An arginine at the end of a helix, with a tryptophan and a histidine nearby, marked this site on an HTH cro/C1-type domain-containing protein from Anaerococcus. The binder was an antibody Fv.

Target sequence: MKINSLKIKMIMLEKGYNNGTLADKMGSTRQWLGAVLNRGHATMNYISKLAKALDVEPKEIIKPED

Starting binder: VH: QVQLQESGPGLVKPSETLSLTCTVSGGFGDGITWSWIRQPPGKGLEWIGYIFLDGDAVYNPSLKSRVTISVDTAKNQFSLNLNSVTAADTAVYYCARETYRSSSSPSSDWLDVVWGQGTPVTVSS VL: DIVMTQSPLSLPVTPGEPASMSCRSSQSLLSDDGLNWLDWYLQKPGQSPQLLIYLASNRASGVSDRFSGSGSGTNFTLKISRVEAEDVGVYYCMQHLQLPFTFGPGTKVDIK

This is the structural model for those sequences.
């Protein structure tokens, strides 16, 4: 699933997260979260965890496929 | 131990479709990508693309119009189809698994990459 | 695309001696969180590539501590503290900061 990495980074900035602190909240690693944000793709399961940790709906952080 | 094995025909005629399958003896997960990479004879490596277990695939733009990567989790396989091949597509084709690991792992590795042995493919009339 | 270059393209070595090779990228591989998205692979003769170093400086599991990676941004170095005969092959750097992932042309290491 394609994600909006720029919007995710903006929400992180507003809520005071960095990749390490957000990954810890998700039960992930900062290395994989960094890779996801760099690449702009993740599984729906990962997107669900990410949205929950950011307190947003998944539809706010996904992008339509081209 | 994760092991990967490529399979498919070693000879393909120009304009036809190259079809390869990679059989995996490991699991799937959110931090795992399944990749295809190729190496033309005597040359360097070219990343083709990868796929997640949910079927979301990501491709090298240079090949995107001709390539499809798919996954069959019931068979522990992922596949490469490359359409309209030419002699330039002659290469050894590798499958690979990329895994990001959690910090609680007994291993200290944050990234692991395992490659198959590779399968040579020749495009010739 | 990020273009990767490597120097030297051919590196003759003597067993027991140190060896060093470099990798450069056309754009910085350093992300906002301080990680450098640069890996090193060794392809021994007749074999598939194997991961040596990931994220610039981390040795992969089972890799000898004779290998070390360093560098940041656009310039990276792989060092072998004492070359052994089994170290012969082609060493590739690869960036995975952005798509498409790209490899360098390789440094071929051979015994003199």
């Amino acid at each position: 699933m394609k994600i909006n990495s720029l919007k995710i980074k903006m929400i992180m900035l507003e809520k005071g997260y960095n990749n390490g602190t957000l990954a810890d909240k998700m039960g992930s690693t900062r290395q994989w979260l960094g890779a996801v944000l760099n690449r702009g793709h993740a599984t729906m399961n990962y997107i669900s965890k990410l949205a929950k940790a950011l307190d947003v709906e998944p539809k706010e952080i996904i992008k339509p496929e081209d | 131990q994760v092991q990967l094995q490529e399979s498919g025909p070693g000879l393909v005629k120009p304009s036809e479709t190259l079809s390869l399958t990679c059989t995996v003896s490991g699991g799937f997960g959110d931090g795992i990508t399944w990749s295809w990479i190729r190496q033309p004879p005597g040359k360097g490596l070219e990343w083709i693309g990868y796929i997640f277990l949910d079927g979301d695939a990501v491709y090298n733009p240079s090949l995107k119009s001709r390539v499809t990567i798919s996954v069959d989790t019931a068979k522990n396989q992922f596949s490469l189809n490359l359409n309209s091949v030419t002699a330039a597509d002659t290469a050894v084709y590798y499958c690979a698994r990329e895994t990001y690991r959690s910090s609680s792992s007994p291993s200290s590795d944050w990234l692991d990459v395992v490659w198959g042995q590779g399968t040579p493919v020749t495009v010739s009339s | 695309d990020i273009v990767m270059t490597q120097s030297p393209l051919s590196l003759p070595v003597t067993p027991g001696e140190p060896a060093s090779m470099s990798c450069r990228s056309s754009q910085s591989l350093l992300s906002d969180d301080g990680l450098n998205w640069l890996d090193w692979y060794l392809q021994k003769p007749g074999q598939s590539p194997q991961l040596l170093i990931y994220l610039a400086s981390n040795r992969a599991s089972g890799v000898s501590d004779r290998f070390s990676g360093s560098g940041s941004g656009t310039n990276f170095t792989l060092k072998i503290s004492r070359v052994e005969a089994e170290d012969v092959g082609v060493y590739y750097c690869m960036q995975h900061l952005q798509l498409p992932f790209t490899f360098g042309p390789g440094t071929k290491v051979d015994i003199k």

All structures and binding effects here were computed, and only experiments could confirm them. Binder residues carry HC (heavy chain) or LC (light chain), numbered sequentially along each chain, and unlabelled residues belong to the target.

In the starting model, that arginine, Arg39, lay against HC Tyr50 and LC Phe101 and formed a salt bridge with HC Glu98. HC Phe52 and HC Tyr100 covered Trp32, while aspartates reached the polar rim. Each variant was made from the baseline, meaning the best design up to that point.

The variant bearing HC tyrosine 100 to leucine and LC leucine 97 to lysine was predicted to underperform the baseline by far. HC Tyr100, in CDR-H3, had rested on Gln31, Trp32 and Ala35, while LC Leu97 only grazed Asn38. No reliable pose emerged. Losing the broad ring may have hurt, as may adding positive charge near a basic site.

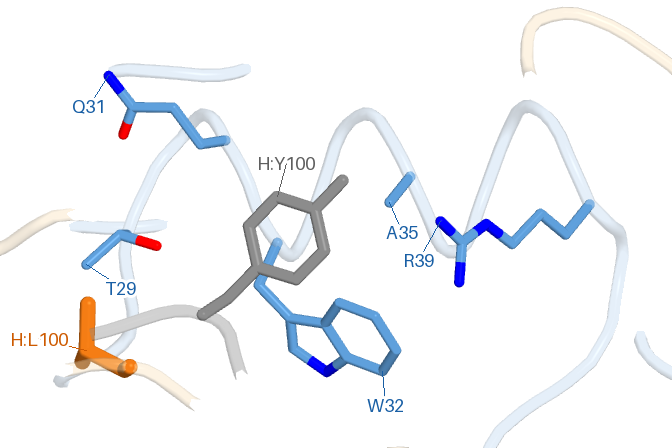
HC tyrosine 100 to leucine on the earlier pose, near Gln31, Trp32 and Ala35, with the old side chain gray, the new one orange and target residues blue. Dashes in these pictures mark polar contacts in a single prediction; the description keeps to bonds found in a majority of the models.

HC tyrosine 50 to aspartate came with LC leucine 97 to threonine, and the predicted outcome was a steep decline. HC Tyr50, in CDR-H2, had lain against Arg39, and the variant could not be placed with confidence. Aspartate complements arginine in charge, but it is short and offers no flat face.

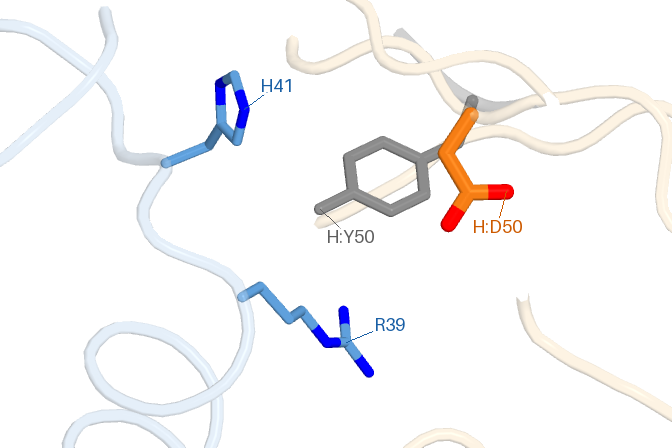
HC tyrosine 50 to aspartate on the earlier pose, near Arg39 and His41.

When HC phenylalanine 52 was changed to proline, the modelled grip loosened. The CDR-H2 ring had spanned Trp32, His41, Ala42 and Thr43, whereas proline merely brushed Thr43. The hydrogen bond from HC Asp56 to His41 also went. This patch seemed to need a large nonpolar side chain.

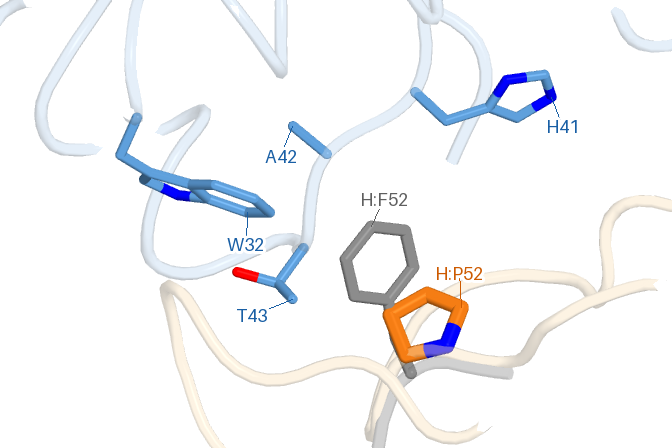
HC phenylalanine 52 to proline, with Trp32, His41, Ala42 and Thr43.

With LC serine 31 to valine, the binder was expected to bind far worse. This CDR-L1 serine had hardly reached Asn38, yet the variant had no dependable pose. So faint a contact did not explain the result, though a branched, nonpolar residue may have disturbed the loop.

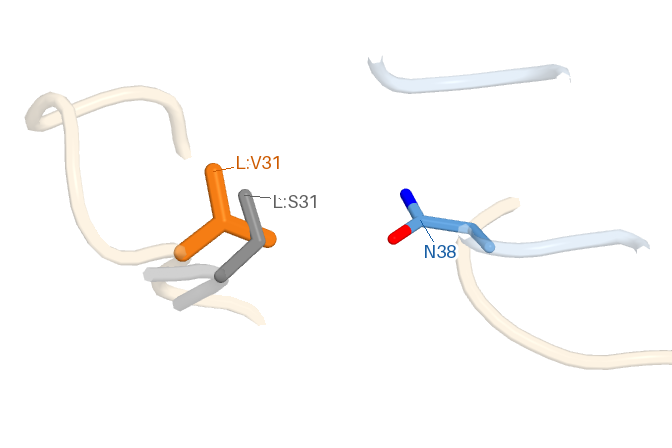
LC serine 31 to valine on the earlier pose, near Asn38.

In the variant with HC glycine 31 to serine and LC histidine 96 to asparagine, the predicted interaction was strengthened. HC Ser31, in CDR-H1, settled against Trp32, which glycine had only skimmed. LC Asn96, in CDR-L3, stayed at the edge of Arg39, but its neighbour LC Leu97 now leaned on Asn38. Although HC Asp56 lost its bond to His41, both mutations entered the baseline.

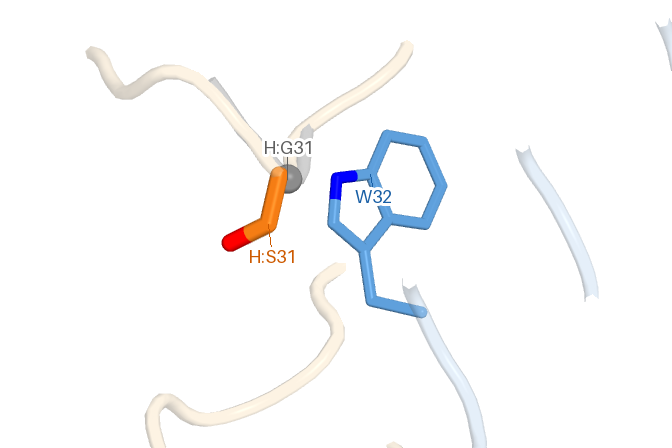
HC glycine 31 to serine, beside Trp32.

The variant bearing LC leucine 99 to histidine outperformed that baseline in the prediction and replaced it. Both side chains lay against Arg39, but now the LC Asn96 backbone also hydrogen-bonded to the arginine. A flat, polar ring may have seated CDR-L3 better around the guanidinium group.

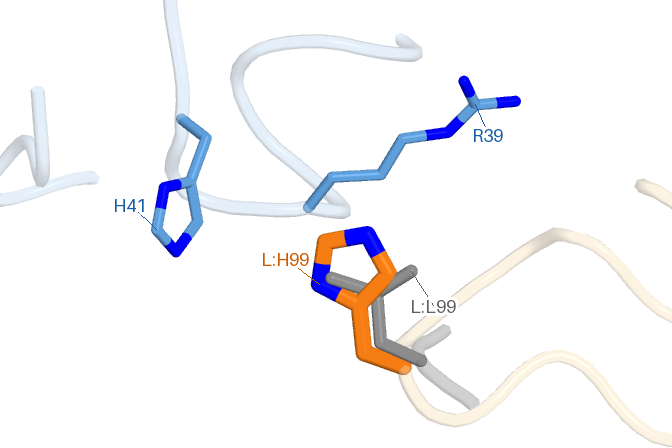
LC leucine 99 to histidine, with Arg39 and His41.

HC aspartate 30 to leucine, HC valine 58 to arginine and HC serine 103 to glutamine together brought a sharp predicted decline. HC Asp30 had hydrogen-bonded to Asn45, HC Val58 had rested on His41, and HC Ser103 had skirted Gly27 to Thr29. No credible pose remained. Leucine's side chain cannot hydrogen-bond and arginine is bulky, but no single culprit could be identified.

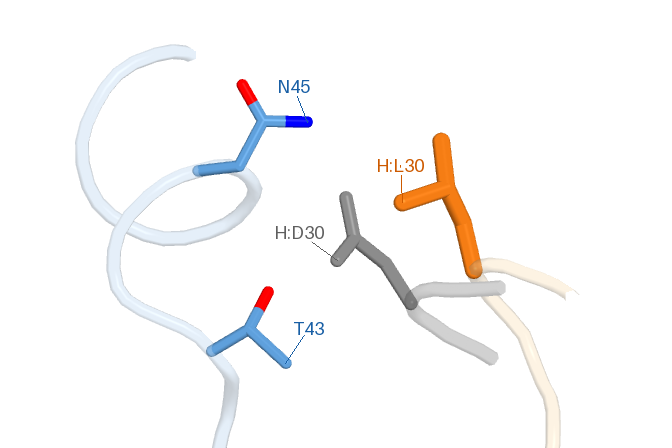
HC aspartate 30 to leucine on the earlier pose, near Thr43 and Asn45.

The binder was altered by HC tyrosine 100 to methionine, LC aspartate 33 to glutamine and LC leucine 35 to proline, and its computed grip loosened. HC Met100 still covered Trp32 but lacked the hydrogen bond that tyrosine was by then making to Arg39. LC Gln33 kept a bond to Asn19 but lost the backbone bond to Arg30, and LC Pro35 gave up leucine's packing on Arg30 and Gln31. Any of these losses could have mattered.

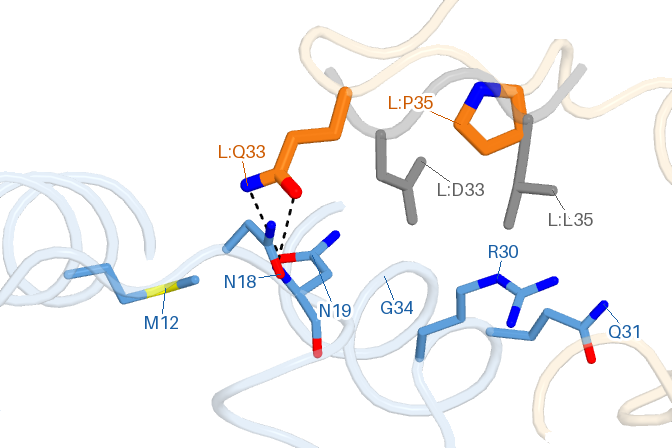
LC aspartate 33 to glutamine and LC leucine 35 to proline, with Asn18, Asn19, Arg30 and Gln31.

Given HC leucine 53 to glycine and HC glutamate 98 to alanine, the binder was expected to bind about equally well, and the baseline stood. Neither position held a lasting contact before or after. HC Glu98 had already lost its original salt bridge to Arg39, which probably explained why its charge was dispensable.

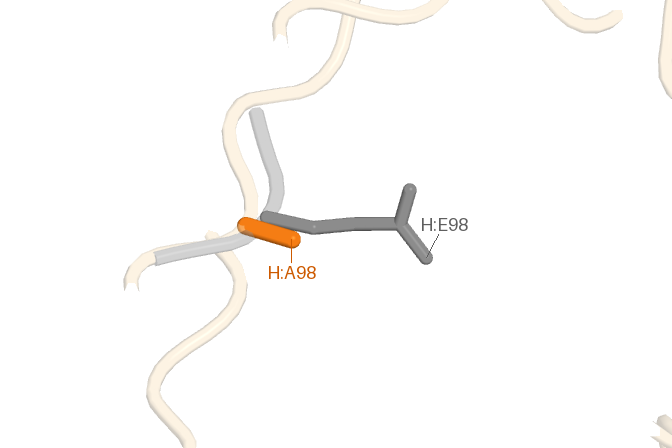
HC glutamate 98 to alanine, with no target residue close enough to draw.

In the LC phenylalanine 101 to tyrosine variant, the modelled interaction was greatly weakened. The CDR-L3 ring traded its packing on Arg39 for a hydrogen bond to it. Meanwhile the LC Asn96 backbone let go of Arg39, and LC Leu97 left Asn38. One added hydroxyl apparently cost more in fit than its bond repaid.

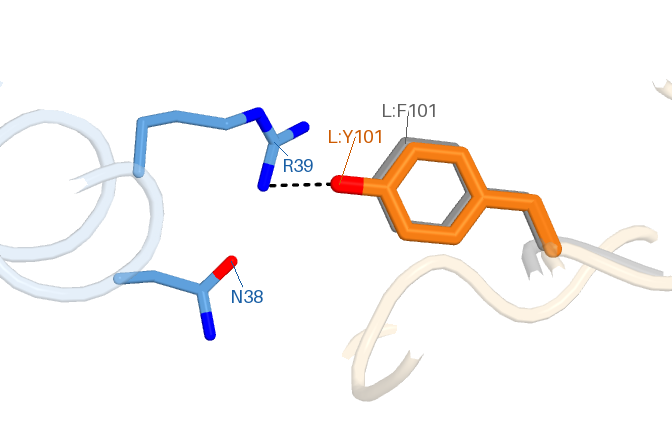
LC phenylalanine 101 to tyrosine, with the old binder laid onto the new pose, near Asn38 and Arg39.

The variant bearing HC threonine 33 to glutamine fell far below the baseline in the prediction. The CDR-H1 threonine had made no stable contact, and glutamine only just reached Arg39. The pose shifted, with HC Asp56 gaining a salt bridge to Lys2 while HC Asp30 left Asn45 and HC Ser31 left Trp32. In this setting the longer side chain seemed to unseat the loop.

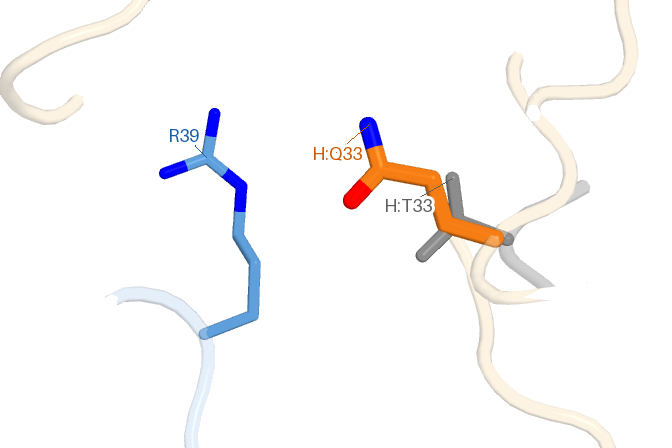
HC threonine 33 to glutamine, with the old binder laid onto the new pose, near Arg39.

HC phenylalanine 52 to leucine, LC leucine 97 to phenylalanine and LC phenylalanine 101 to tyrosine were combined, and predicted binding dropped steeply. HC Leu52 kept His41 and Ala42 but missed Trp32 and Thr43. LC Phe97 made a backbone bond to Asn38, while LC Tyr101 scarcely met Arg39 and the LC Asn96 bond vanished again. The tyrosine had been costly alone, so the other mutations were hard to judge.

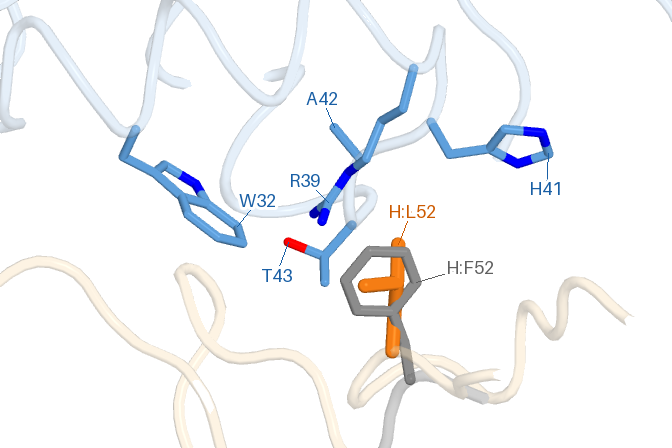
HC phenylalanine 52 to leucine, with Trp32, His41, Ala42 and Thr43.

Reverting HC serine 31 to glycine left the modelled grip much as it was, and the baseline was kept. Packing on Trp32 faded, but HC Asp30 regained Tyr46 and a salt bridge to Lys49. This suggested that the earlier paired gain owed more to LC Asn96 than to the serine.

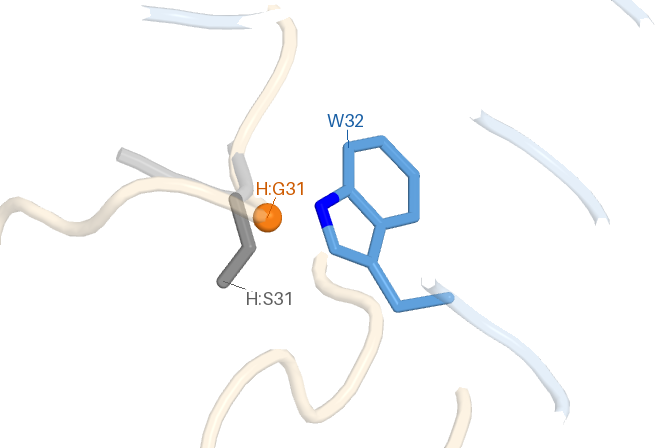
HC serine 31 to glycine, beside Trp32.

With HC aspartate 56 to serine and LC phenylalanine 101 to leucine, the binder was expected to bind much worse. HC Asp56, in CDR-H2, had been hydrogen-bonding to the Met1 backbone and once more to His41, whereas serine only brushed Met1 and Ala42. LC Leu101 fell short of Arg39, and LC Asn96 bonded to the arginine differently, no longer through its backbone. Both positions lost contact, so the blame could not be divided.

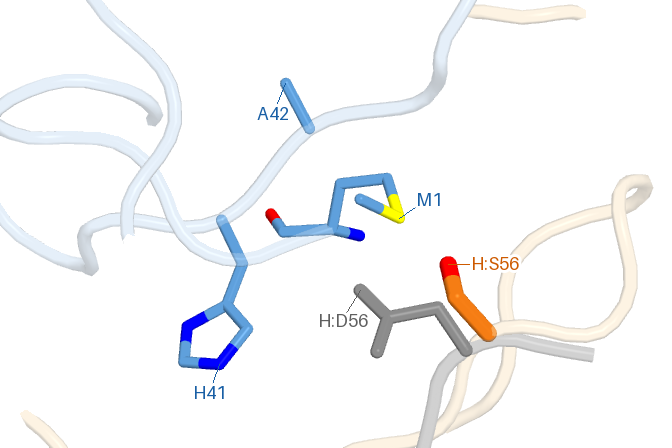
HC aspartate 56 to serine, with Met1, His41 and Ala42.

In the variant with HC serine 31 to threonine and LC leucine 55 to glutamine, the predicted interaction was severely weakened. LC Gln55, in CDR-L2, gained packing and a hydrogen bond at target Gln31, which leucine had only grazed. However, HC Thr31 lost Trp32 and the pose moved, taking HC Phe52 off Trp32 and HC Asp30 off Asn45. The peripheral bond apparently could not make up for these losses.

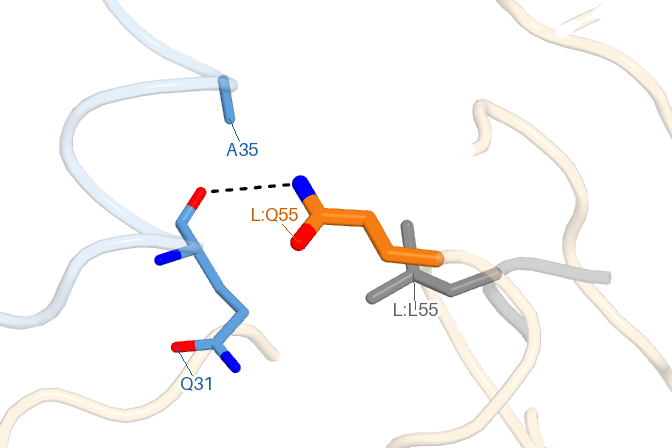
LC leucine 55 to glutamine, with target Gln31 and Ala35.

The variant bearing HC aspartate 56 to glutamate and LC leucine 55 to tyrosine was predicted to trail the baseline badly. LC Tyr55 packed against Gln31, but HC Glu56 simply lay on Met1, without aspartate's bonds to Met1 and His41. The longer acid may have overshot those partners or been repelled by nearby Glu65, though the tyrosine could also have contributed.

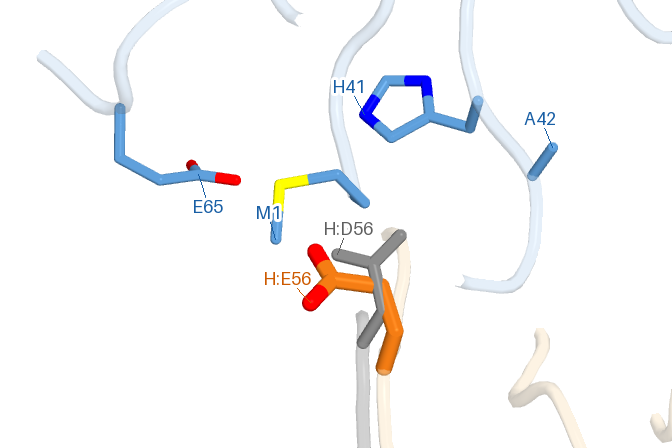
HC aspartate 56 to glutamate, with Met1, His41, Ala42 and Glu65.

HC serine 31 to glycine, HC threonine 33 to glutamine and HC aspartate 56 to serine were made together, and the predicted outcome was an improvement. HC Gln33 now hydrogen-bonded to Arg39, and HC Ser56 kept the Met1 backbone bond while releasing His41, against which LC His99 now packed. HC Gly31 eased off Trp32, and HC Asp30 recovered Tyr46 and Lys49.

None of these mutations had helped in its earlier setting, so they probably depended on one another. Glycine may have given CDR-H1 room for the glutamine, and serine removed the acid that had paired with Lys2 in the shifted poses. All three were carried forward.

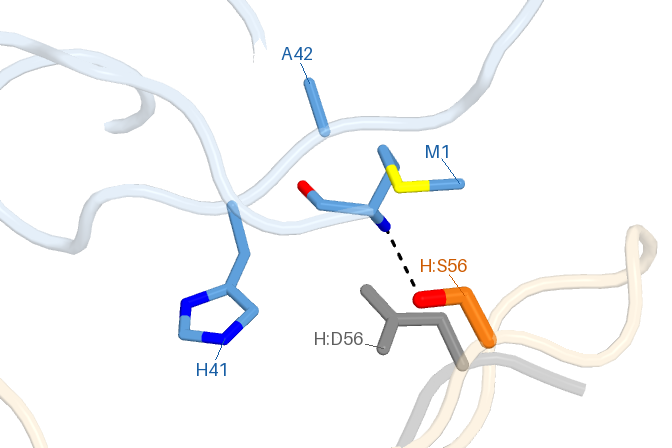
HC aspartate 56 to serine, with Met1, His41 and Ala42.

That baseline was altered by HC tyrosine 50 to aspartate, HC serine 56 to threonine and LC leucine 97 to lysine, and its computed grip loosened greatly. HC Asp50 lost tyrosine's light touch on His41, HC Thr56 exchanged the Met1 bond for packing on His41, and LC Lys97 drew back from Asn38. The pose shifted, restoring the salt bridge from HC Glu98 to Arg39 but breaking the bonds from HC Asp30 to Thr43 and Asn45 and putting HC Asp54 near the like-charged Glu65.

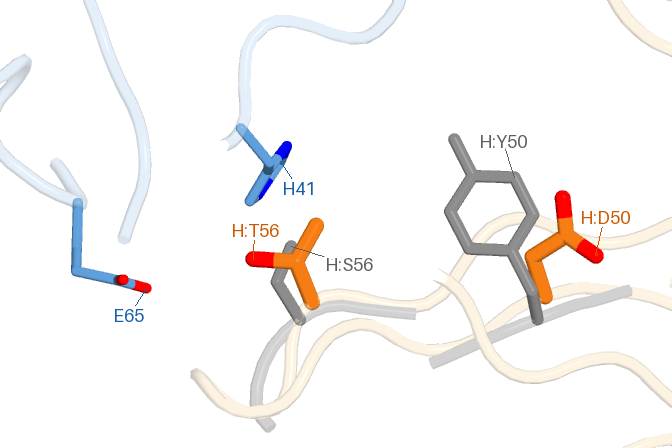
HC serine 56 to threonine and HC tyrosine 50 to aspartate, with the old binder laid onto the new pose, near His41 and Glu65.

The best design overall therefore differed from the start by HC threonine 33 to glutamine, HC aspartate 56 to serine, LC histidine 96 to asparagine and LC leucine 99 to histidine. It was predicted to bind far better than the start, with a confidently modelled interface.

Final binder: VH: QVQLQESGPGLVKPSETLSLTCTVSGGFGDGIQWSWIRQPPGKGLEWIGYIFLDGSAVYNPSLKSRVTISVDTAKNQFSLNLNSVTAADTAVYYCARETYRSSSSPSSDWLDVVWGQGTPVTVSS VL: DIVMTQSPLSLPVTPGEPASMSCRSSQSLLSDDGLNWLDWYLQKPGQSPQLLIYLASNRASGVSDRFSGSGSGTNFTLKISRVEAEDVGVYYCMQNLQHPFTFGPGTKVDIK

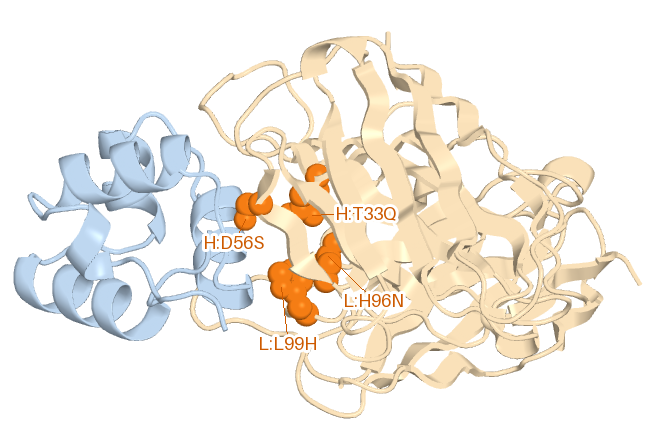
The whole final complex, with the target pale blue, the binder pale orange and side chains that differ from the start as orange spheres.

The predictions favored enclosing Arg39 with rings and neutral hydrogen-bond partners: LC Phe101, LC His99, HC Tyr100, the LC Asn96 backbone and HC Gln33, the last only alongside HC Gly31 and HC Ser56. They also favored broad aromatic cover for Trp32 from HC Phe52, HC Tyr100 and HC Trp110. At the rim, the preferred model used short polar side chains, with HC Asp30 on Thr43, Asn45 and Lys49, HC Ser56 on Met1, LC Asp32 on Lys9 and LC Asp33 on Asn19.

The predictions most clearly disfavored shrinking HC Phe52 to proline, adding a hydroxyl to LC Phe101 and placing valine at LC 31. Aspartate at HC 50, lysine at LC 97 and larger residues at LC 55 also looked unpromising, though they were only tried in combinations. New contacts did not pay off in the models when they came with a shift that pulled HC Asp30 away from Asn45.